# Tuning a nanobody against a YhbY family RNA-binding protein

The target is a YhbY family RNA-binding protein from a Betaproteobacteria bacterium.

Target sequence: MSAISPAERRALKARAQALDPVVLIGHDGLTAAVVAEIERALAAHELIKVRAGGMAREARALAMAEICERTGAAPVHSIGKVLLLWKENPQKREAERRRARALAAPIRSERPGSRSSSPPRGSAPRPGRRRTSR

Starting nanobody, numbered sequentially rather than by an antibody scheme: QVQLVESGGGLVQPGGSLRLSCAASGIILSRYSAGWYRQAPGKQRELVARSFTRGIIVYADSVKGRFTISRDNDKSTVYLQMNSLKPEDTAVYYCNIRDVSARDINEGPSWGQGTQVTVSS

A model of the two together, with the target as the first chain:
Amino acid sequence: MSAISPAERRALKARAQALDPVVLIGHDGLTAAVVAEIERALAAHELIKVRAGGMAREARALAMAEICERTGAAPVHSIGKVLLLWKENPQKREAERRRARALAAPIRSERPGSRSSSPPRGSAPRPGRRRTSR
Amino acid sequence: QVQLVESGGGLVQPGGSLRLSCAASGIILSRYSAGWYRQAPGKQRELVARSFTRGIIVYADSVKGRFTISRDNDKSTVYLQMNSLKPEDTAVYYCNIRDVSARDINEGPSWGQGTQVTVSS
Repeated sequence: MSAISPAERRALKARAQALDPVVLIGHDGLTAAVVAEIERALAAHELIKVRAGGMAREARALAMAEICERTGAAPVHSIGKVLLLWKENPQKREAERRRARALAAPIRSERPGSRSSSPPRGSAPRPGRRRTSR
Repeated sequence: QVQLVESGGGLVQPGGSLRLSCAASGIILSRYSAGWYRQAPGKQRELVARSFTRGIIVYADSVKGRFTISRDNDKSTVYLQMNSLKPEDTAVYYCNIRDVSARDINEGPSWGQGTQVTVSS
């Protein structure tokens, strides 16, 4: 993960002012479950605050470094007991761009031009083929 | 199996220097975060310095400016250069490594047996 530039850091700090923490590090510290929660929050929001209220300053510095190492996030800022993290999610940004283009494109009027052949009859749910999306 | 061997401890006068080494056999050190911790009699083990694979280094406030952690990935060795030593630095120093791919930060840490550092006139 490349370091963020000073200009990017400043912009991210400005965006973050209104954010609330979305992950809390409890008395058990930076567990695997907390790291997984941070990964999910970064994927969904890219820019997040994590509260480390029960940690001393050195433990918070360690936690920040460990989070960034494990998740690939960039450390943006640390104020008090709040850690600000950034991780770009290119798939999320591409989906947002596609949606924006679809909304801006002229919509063919009024009626979808949908004359379609009948769907195949007798579509059954697929048998229990193992797709491990669990 | 990971094996850690600390060395370089000893007796030194206040203001002196020591360099600790931690030979970490059986691993590709570049895939590990590595650190030094210390424990004085009657006290809990505490952070001294930790080096992360992406270049982040964290030092305890009490050692900043005096101690330097470094690593030689080709030799699978982690170092702690300790300068301007004080009697308060007297402790057993332990090397610790952790695989960056481990999900739980407590999973898979390895500790050596430690090396004694004594700062006394």

All structures and effects described here come from computation, and none has been measured.

## Trial 1: F52N + I105L

The starting nanobody is the template, the best design so far, on which substitutions are made. Its F52, in CDR2, lies against L62, A65, E66 and E69 on a target helix, while I105, in CDR3, touches target L30 and R70.

The F52N + I105L variant is predicted to lose much of its affinity. No reliable pose emerges, and the template stays. Small, polar asparagine probably cannot cover the helix as an aromatic ring does, although leucine may share the blame.

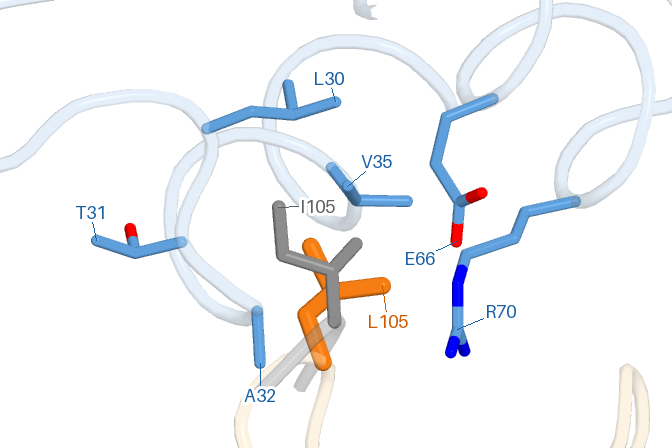
I105L near target L30, E66 and R70, with the old side chain gray, the new one orange and target residues blue. These views use one predicted model apiece and draw its polar contacts as dashes; only those that persist from model to model count as bonds in the text.

## Trial 2: S33G + R54L

Binder S33, in CDR1, grazes target E66 and E69. R54, in CDR2, hydrogen-bonds to the backbone of target C68 and A73.

After S33G + R54L, the binder likely binds far more loosely. The complex cannot be modelled with confidence, and the pair is dropped. Leucine has no side-chain hydrogen-bond donor and glycine adds flexibility, so either could be responsible.

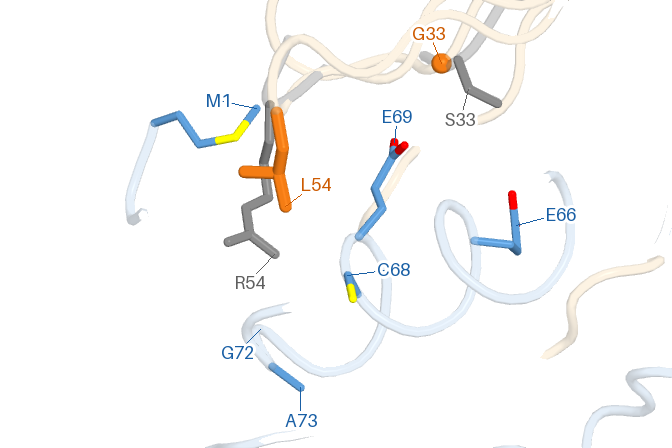
R54L and S33G beside target E66, C68, E69 and A73.

## Trial 3: A102V + I105V

In CDR3, the backbone of A102 hydrogen-bonds to target R70, and I105 rests on target L30 and R70.

The A102V + I105V variant is predicted to bind the target better and becomes the template. V102 keeps the bond to R70. V105 retains the old packing, adds target E66 and forms a backbone-to-backbone hydrogen bond with L30. Binder R103 and D104 gain contact with target A32 and T31, respectively, and binder R54 reaches target M1. The shorter side chain at 105 may let the loop settle closer, though the two valines are not tested separately.

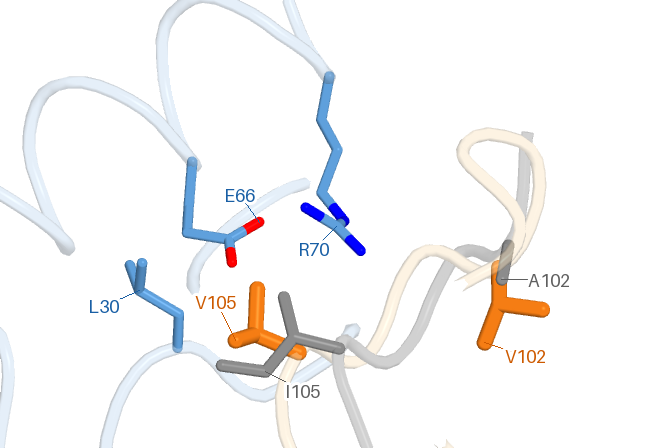
I105V and A102V with target L30, E66 and R70.

## Trial 4: I56T + V58I + D104Y

In CDR2, I56 sits on target A65, and V58 on target A61 and L62. In CDR3, D104 lies against target T31 and A32.

In this variant, the predicted interaction with the target is weakened, so the template stays. T56 hardly reaches A65, I58 trades L62 for A65, and Y104 only brushes target E39 and R70. Binder V102 and R103 lose their bond to R70 and packing on A32, respectively. The bulky tyrosine may unseat CDR3 while threonine thins the CDR2 contact.

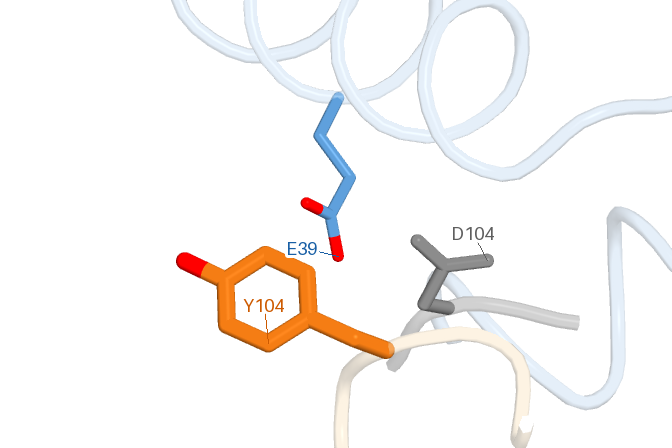
D104Y near target E39, with the old binder laid onto the new pose.

## Trial 5: F52L + D99S + V105Y

Binder F52 covers the target helix from L62 to E69. In CDR3, D99 skims target R70, and V105 bonds to the backbone of target L30 while touching L30, E66 and R70.

With these substitutions, the target is expected to be bound far worse than by the template, which stays. There is no dependable pose to inspect. Tyrosine may be too large for the space valine fills, and leucine offers less surface than phenylalanine.

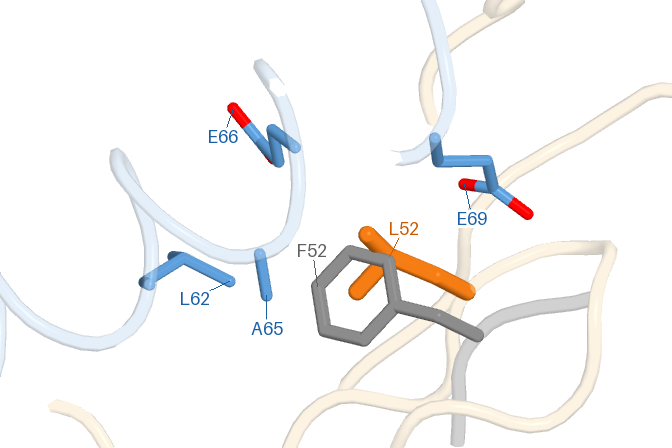
F52L against target L62, A65, E66 and E69.

## Trial 6: T53V + V58M

Binder T53, in CDR2, packs against target E69 and hydrogen-bonds to it through both backbone and side chain. Binder V58 contacts target A61 and L62.

The T53V + V58M variant loses affinity in the prediction and is discarded. V53 keeps only the backbone bond. M58 extends to target A65 and binder R103 gains target V35 and A36, but binder R50 comes off L62. Valine resembles threonine in shape yet lacks its hydroxyl, a plausible cost beside a carboxylate.

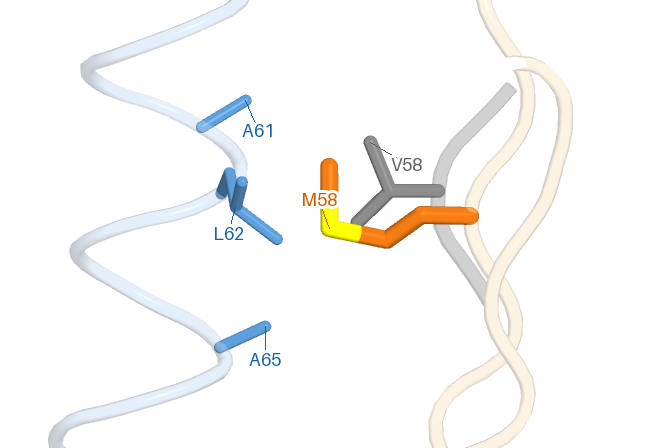
V58M with target A61, L62 and A65.

## Trial 7: V58E + D104Y + N106H

Binder V58 rests on target A61 and L62, and D104 on target T31 and A32. N106, in CDR3, hydrogen-bonds to the backbone of target D28.

After V58E + D104Y + N106H, the binder is expected to bind much more loosely. No credible pose is found, and the template stays. Glutamate would put a charge on a nonpolar patch, while the two rings could crowd the CDR3 contact.

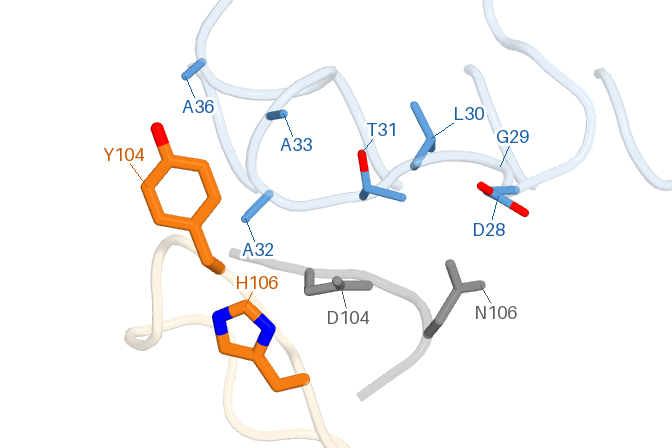
D104Y and N106H near target D28, T31 and A32, with the variant laid onto the earlier design's pose.

## Trial 8: I56D + R103K + N106S

Binder I56 touches target A65. R103 lies on target A32 and forms a salt bridge with target E39, and N106 bonds to the backbone of target D28.

This variant is predicted to bind the target worse and is set aside. D56 scarcely meets A65, and neither K103 nor S106 holds a lasting contact. Binder D104 leaves target T31, and V105 loses its backbone bond to target L30. Positive charge alone is apparently not enough at 103, and serine may be too short to reach D28.

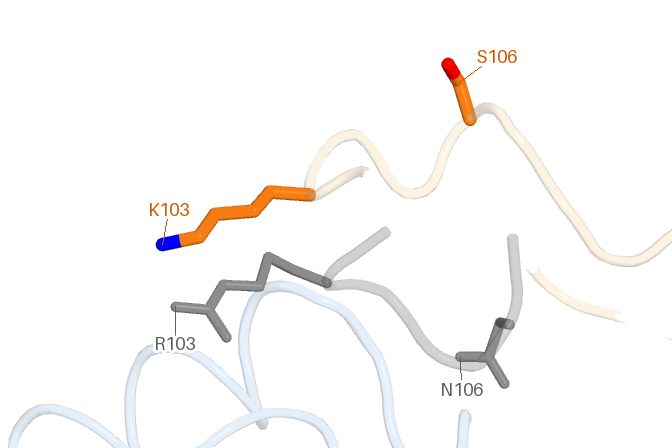
R103K and N106S, with the old binder laid onto the new pose and no target residue close enough to draw.

## Trial 9: T53I + D99Y + R103Y

Binder T53 hydrogen-bonds to target E69, D99 lightly touches target R70, and R103 engages target A32 and E39.

In the T53I + D99Y + R103Y variant, the modelled interaction is greatly weakened, and the template stays. I53 keeps the packing and backbone bond to E69 but, like valine, cannot make the side-chain bond. Neither tyrosine finds a stable partner. Binder V102 and D104 also release target R70 and T31, respectively, suggesting that the rings disturb the loop's fit.

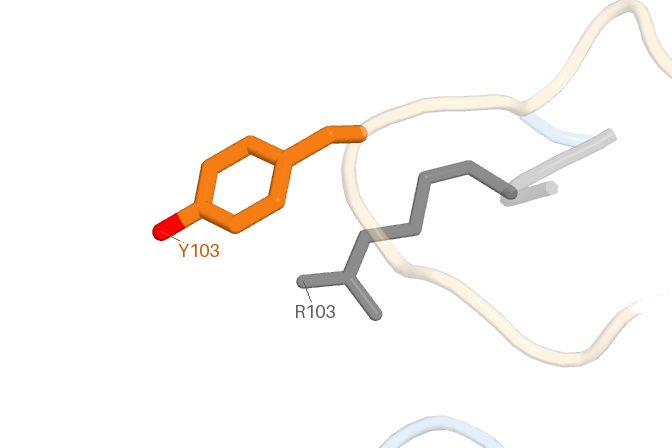
R103Y, with the old binder laid onto the new pose and no target residue close enough to draw.

## Trial 10: S33A + F52Y

Binder S33 just reaches target E69, while F52 spans target L62, A65, E66 and E69.

Following S33A + F52Y, the target is predicted to be bound worse than by the template, so neither substitution is kept. A33 grazes E69 as serine did. Y52 gains a hydrogen bond to E66 but gives up L62. Since little changes at 33, the likelier explanation is that the new bond does not repay the lost hydrophobic contact.

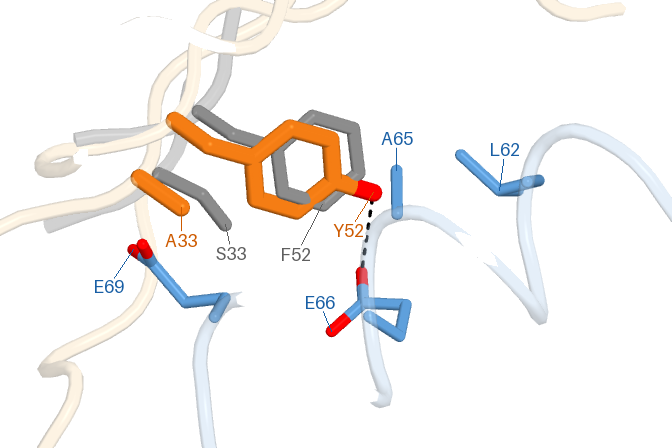
F52Y and S33A beside target L62, A65, E66 and E69.

## Trial 11: V58A + D104L

Binder V58 meets target A61 and L62, and D104 meets target T31 and A32.

The V58A + D104L variant is predicted to suffer a large loss of affinity. It yields no trustworthy pose, and the template stays. Alanine may underfill the helix contact, while leucine puts a nonpolar group where the loop may prefer a small polar one.

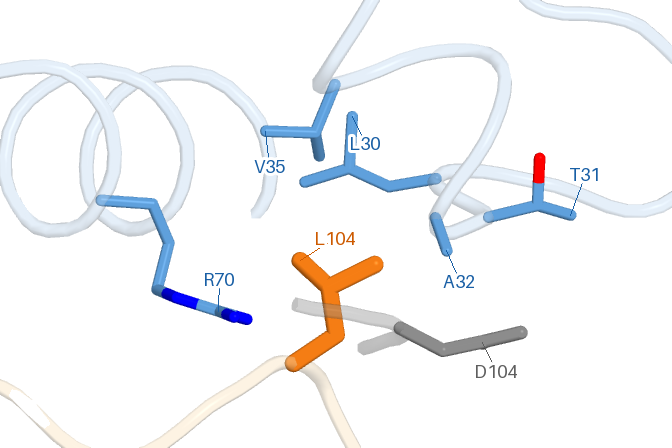
D104L near target L30, T31, A32, V35 and R70.

## Trial 12: F52Y + I56T + V58A

These CDR2 residues line the same target helix: F52 on L62, A65, E66 and E69, I56 on A65, and V58 on A61 and L62.

After these substitutions, the binder likely binds far more loosely, and the template stays. Y52 again swaps L62 for a hydrogen bond to E66. T56 still touches A65, but A58 barely reaches L62. In the binder's framework, R50's neighbor D61 loses its salt bridge to target R57 and its backbone bond to target E58, while R50 itself, in CDR2, leaves L62. Thinner packing probably loosens this end of the interface.

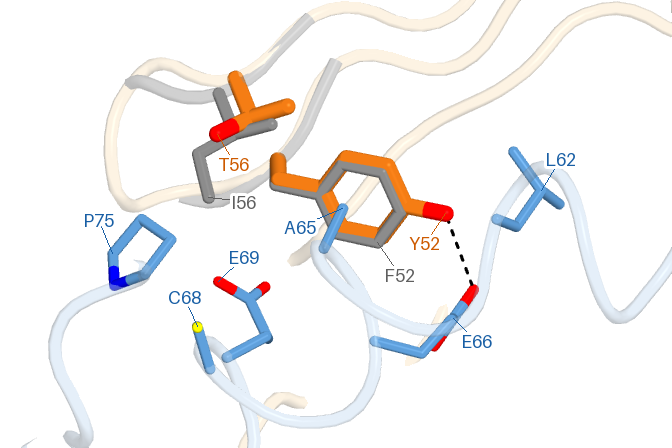
F52Y and I56T near target L62, A65, E66, E69 and P75.

## Trial 13: R98K + V100A + P109N

In CDR3, R98 forms a salt bridge with target E66 but sits near the like-charged target R70. V100 touches target E69, and P109 has no lasting contact.

The R98K + V100A + P109N variant is predicted to bind the target better and becomes the template. K98 and A100 reproduce the old contacts, and N109 stays clear of the target. Binder I56 gains target P75 and R103 gains target V35, while R54 leaves target M1. The loop may be seated more comfortably, but the contacts do not reveal which substitution helps.

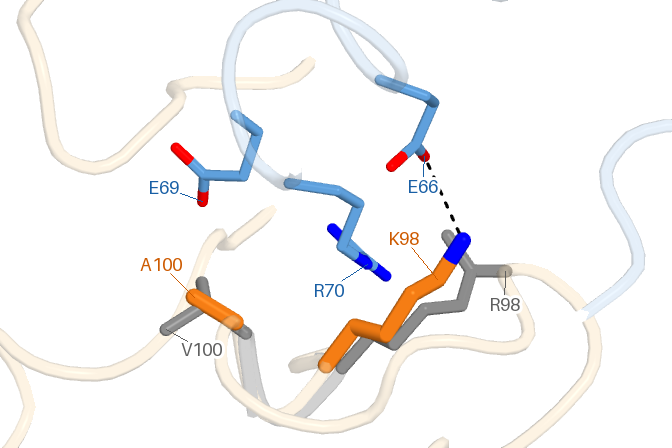
R98K and V100A with target E66, E69 and R70.

## Trial 14: S33R + D104Y + V105P

Binder S33 brushes target E69, and D104 rests on target T31 and A32. V105 bonds to the backbone of target L30 and packs against L30, E66 and R70.

In this variant, the predicted interaction is severely weakened, and the template stays. R33 forms salt bridges with E66 and E69, but the pose shifts, binder K98 loses its own bridge to E66, and Y104 and P105 make no lasting contact. Proline lacks a backbone NH and restricts loop shape, which may help explain the lost grip on L30.

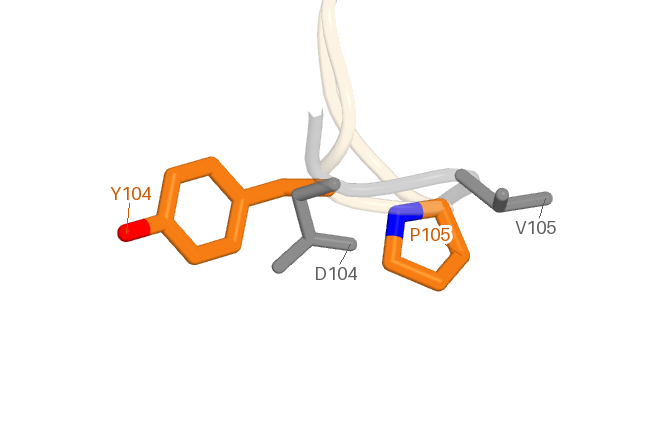
V105P and D104Y, with the old binder laid onto the new pose and no target residue close enough to draw.

## Trial 15: V58P + V102L + D104L

In the current template, V58 contacts target A61, the backbone of V102 bonds to target R70, and D104 touches target T31 and A32.

Following these substitutions, the target is expected to be bound much worse than by the template, which stays. P58 moves onto target L62 and A65, and both leucines lose contact. Binder R103 leaves target A32 and V35, and V105 loses its backbone bond to target L30. CDR3 appears to peel away, so added hydrophobicity seems of little use without the matching shape.

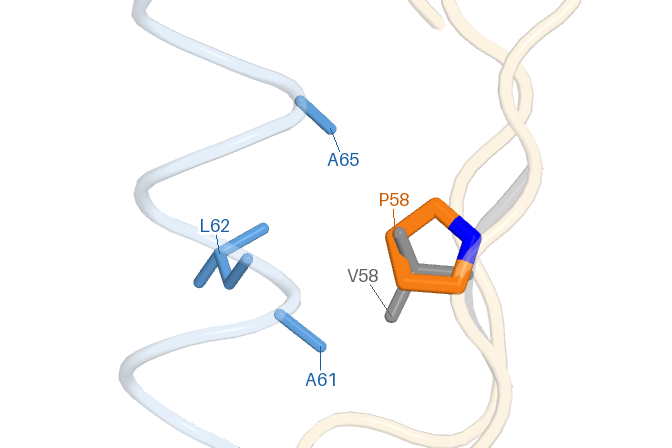
V58P against target A61, L62 and A65.

## Trial 16: F52L + A100S + V105A

Binder F52 covers target L62, A65, E66 and E69, and A100 touches E69. V105 holds target L30, E66 and R70.

The F52L + A100S + V105A variant loses a great deal of predicted affinity and is discarded. L52 misses L62, and S100 leaves E69. A105 keeps its packing and backbone bond with L30 but no longer reaches E66 or R70. Binder R54 makes new contacts with E69, which apparently cannot offset the packing lost in both loops.

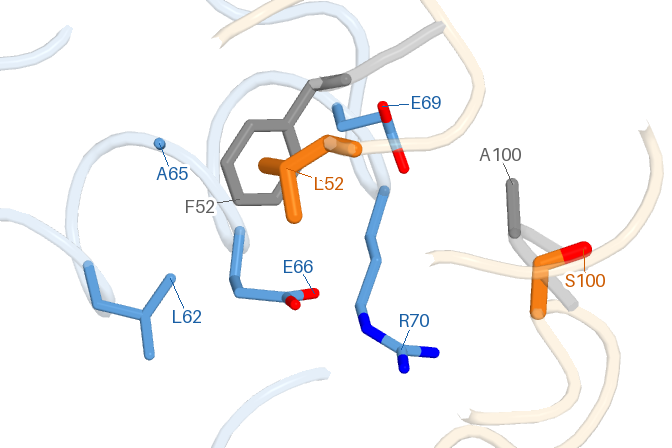
F52L and A100S beside target L62, A65, E66, E69 and R70.

## Trial 17: Y32T + S33M + V58I

In CDR1, Y32 and S33 both skim target E69. In CDR2, V58 rests on target A61.

After Y32T + S33M + V58I, the binder is predicted to bind far more loosely, and the template stays. T32 loses contact, while M33 packs against target E66 and E69 and I58 adds target L62. However, binder R103 leaves target A32 and V35, and D104 leaves target T31. Extra bulk along the helix may come at the expense of the CDR3 fit.

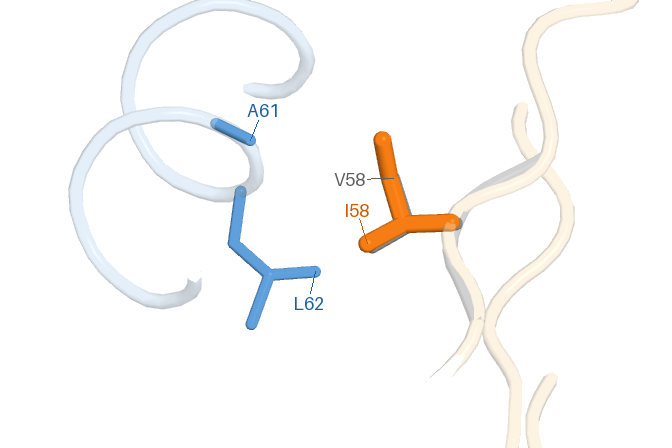
V58I with target A61 and L62, the old binder laid onto the new pose.

## Trial 18: L29F + I56M + R103M

Binder L29, in CDR1, has no stable target contact. I56 touches target A65 and P75. R103 lies on target A32 and V35 and forms a salt bridge with target E39.

The L29F + I56M + R103M variant is predicted to bind the target better and becomes the template. F29 remains off the interface. M56 keeps A65 and P75 and adds target C68, while M103 keeps A32 and V35 without the salt bridge. Flexible, nonpolar methionine plausibly suits both patches, though no substitution can be credited alone.

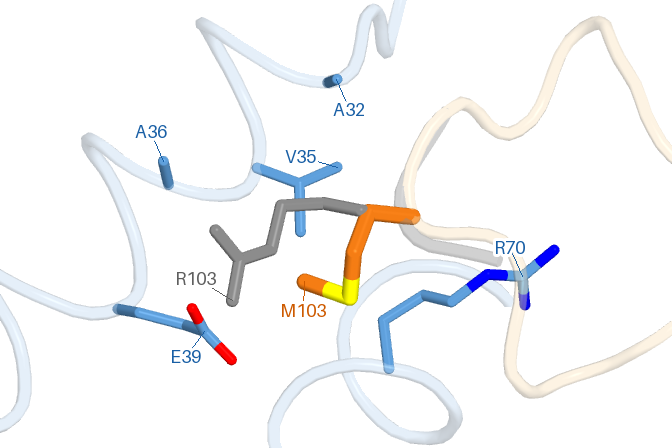
R103M near target A32, V35, A36, E39 and R70.

## What this target wants from a binder

The best design is that of trial 18, carrying L29F, I56M, R98K, V100A, A102V, R103M, I105V and P109N. Its interface is modelled with confidence, and it is predicted to bind far better than the starting nanobody.

Final sequence: QVQLVESGGGLVQPGGSLRLSCAASGIIFSRYSAGWYRQAPGKQRELVARSFTRGMIVYADSVKGRFTISRDNDKSTVYLQMNSLKPEDTAVYYCNIKDASVMDVNEGNSWGQGTQVTVSS

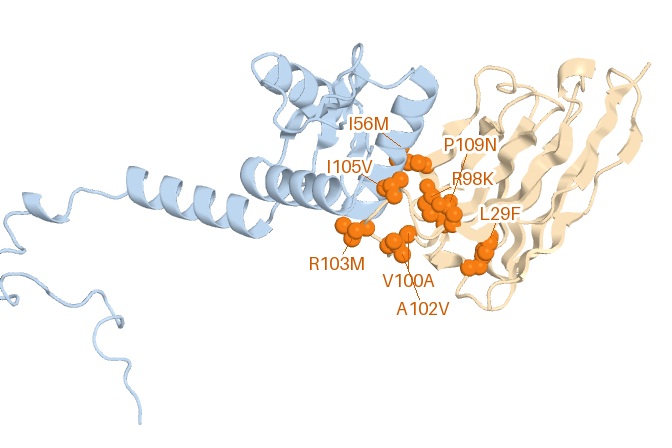
The final complex, with the target pale blue, the binder pale orange and side chains that differ from the start as orange spheres.

Because substitutions come in groups, the preferences at single positions are inferences. Along the target helix from R57 to R70, the predictions favor hydrophobic cover from CDR2: phenylalanine at 52, valine at 58 and a long nonpolar residue such as methionine at 56. Binder L47 and R50 add packing on target L62. Polar support comes from the hydroxyl of binder T53 on target E69, and from salt bridges joining binder K98 to target E66 and binder D61 to target R57.

In CDR3, the predictions favor compact side chains: alanine at 100, valine at 102 and 105, and aspartate at 104. These accompany backbone hydrogen bonds to target R70 and L30, while binder N106 bonds to the backbone of target D28. At binder position 103, packing on target A32 and V35 seems to matter more than charge.

The predictions disfavor replacing binder F52, T53 or V58, making 56 polar, placing tyrosine or leucine at 104, and putting tyrosine, proline or alanine at 105. They also give no support to changing binder S33. A new hydrogen bond or salt bridge appears to be a poor trade when it uncovers target L62 or pulls CDR3 away from target L30, T31 and A32.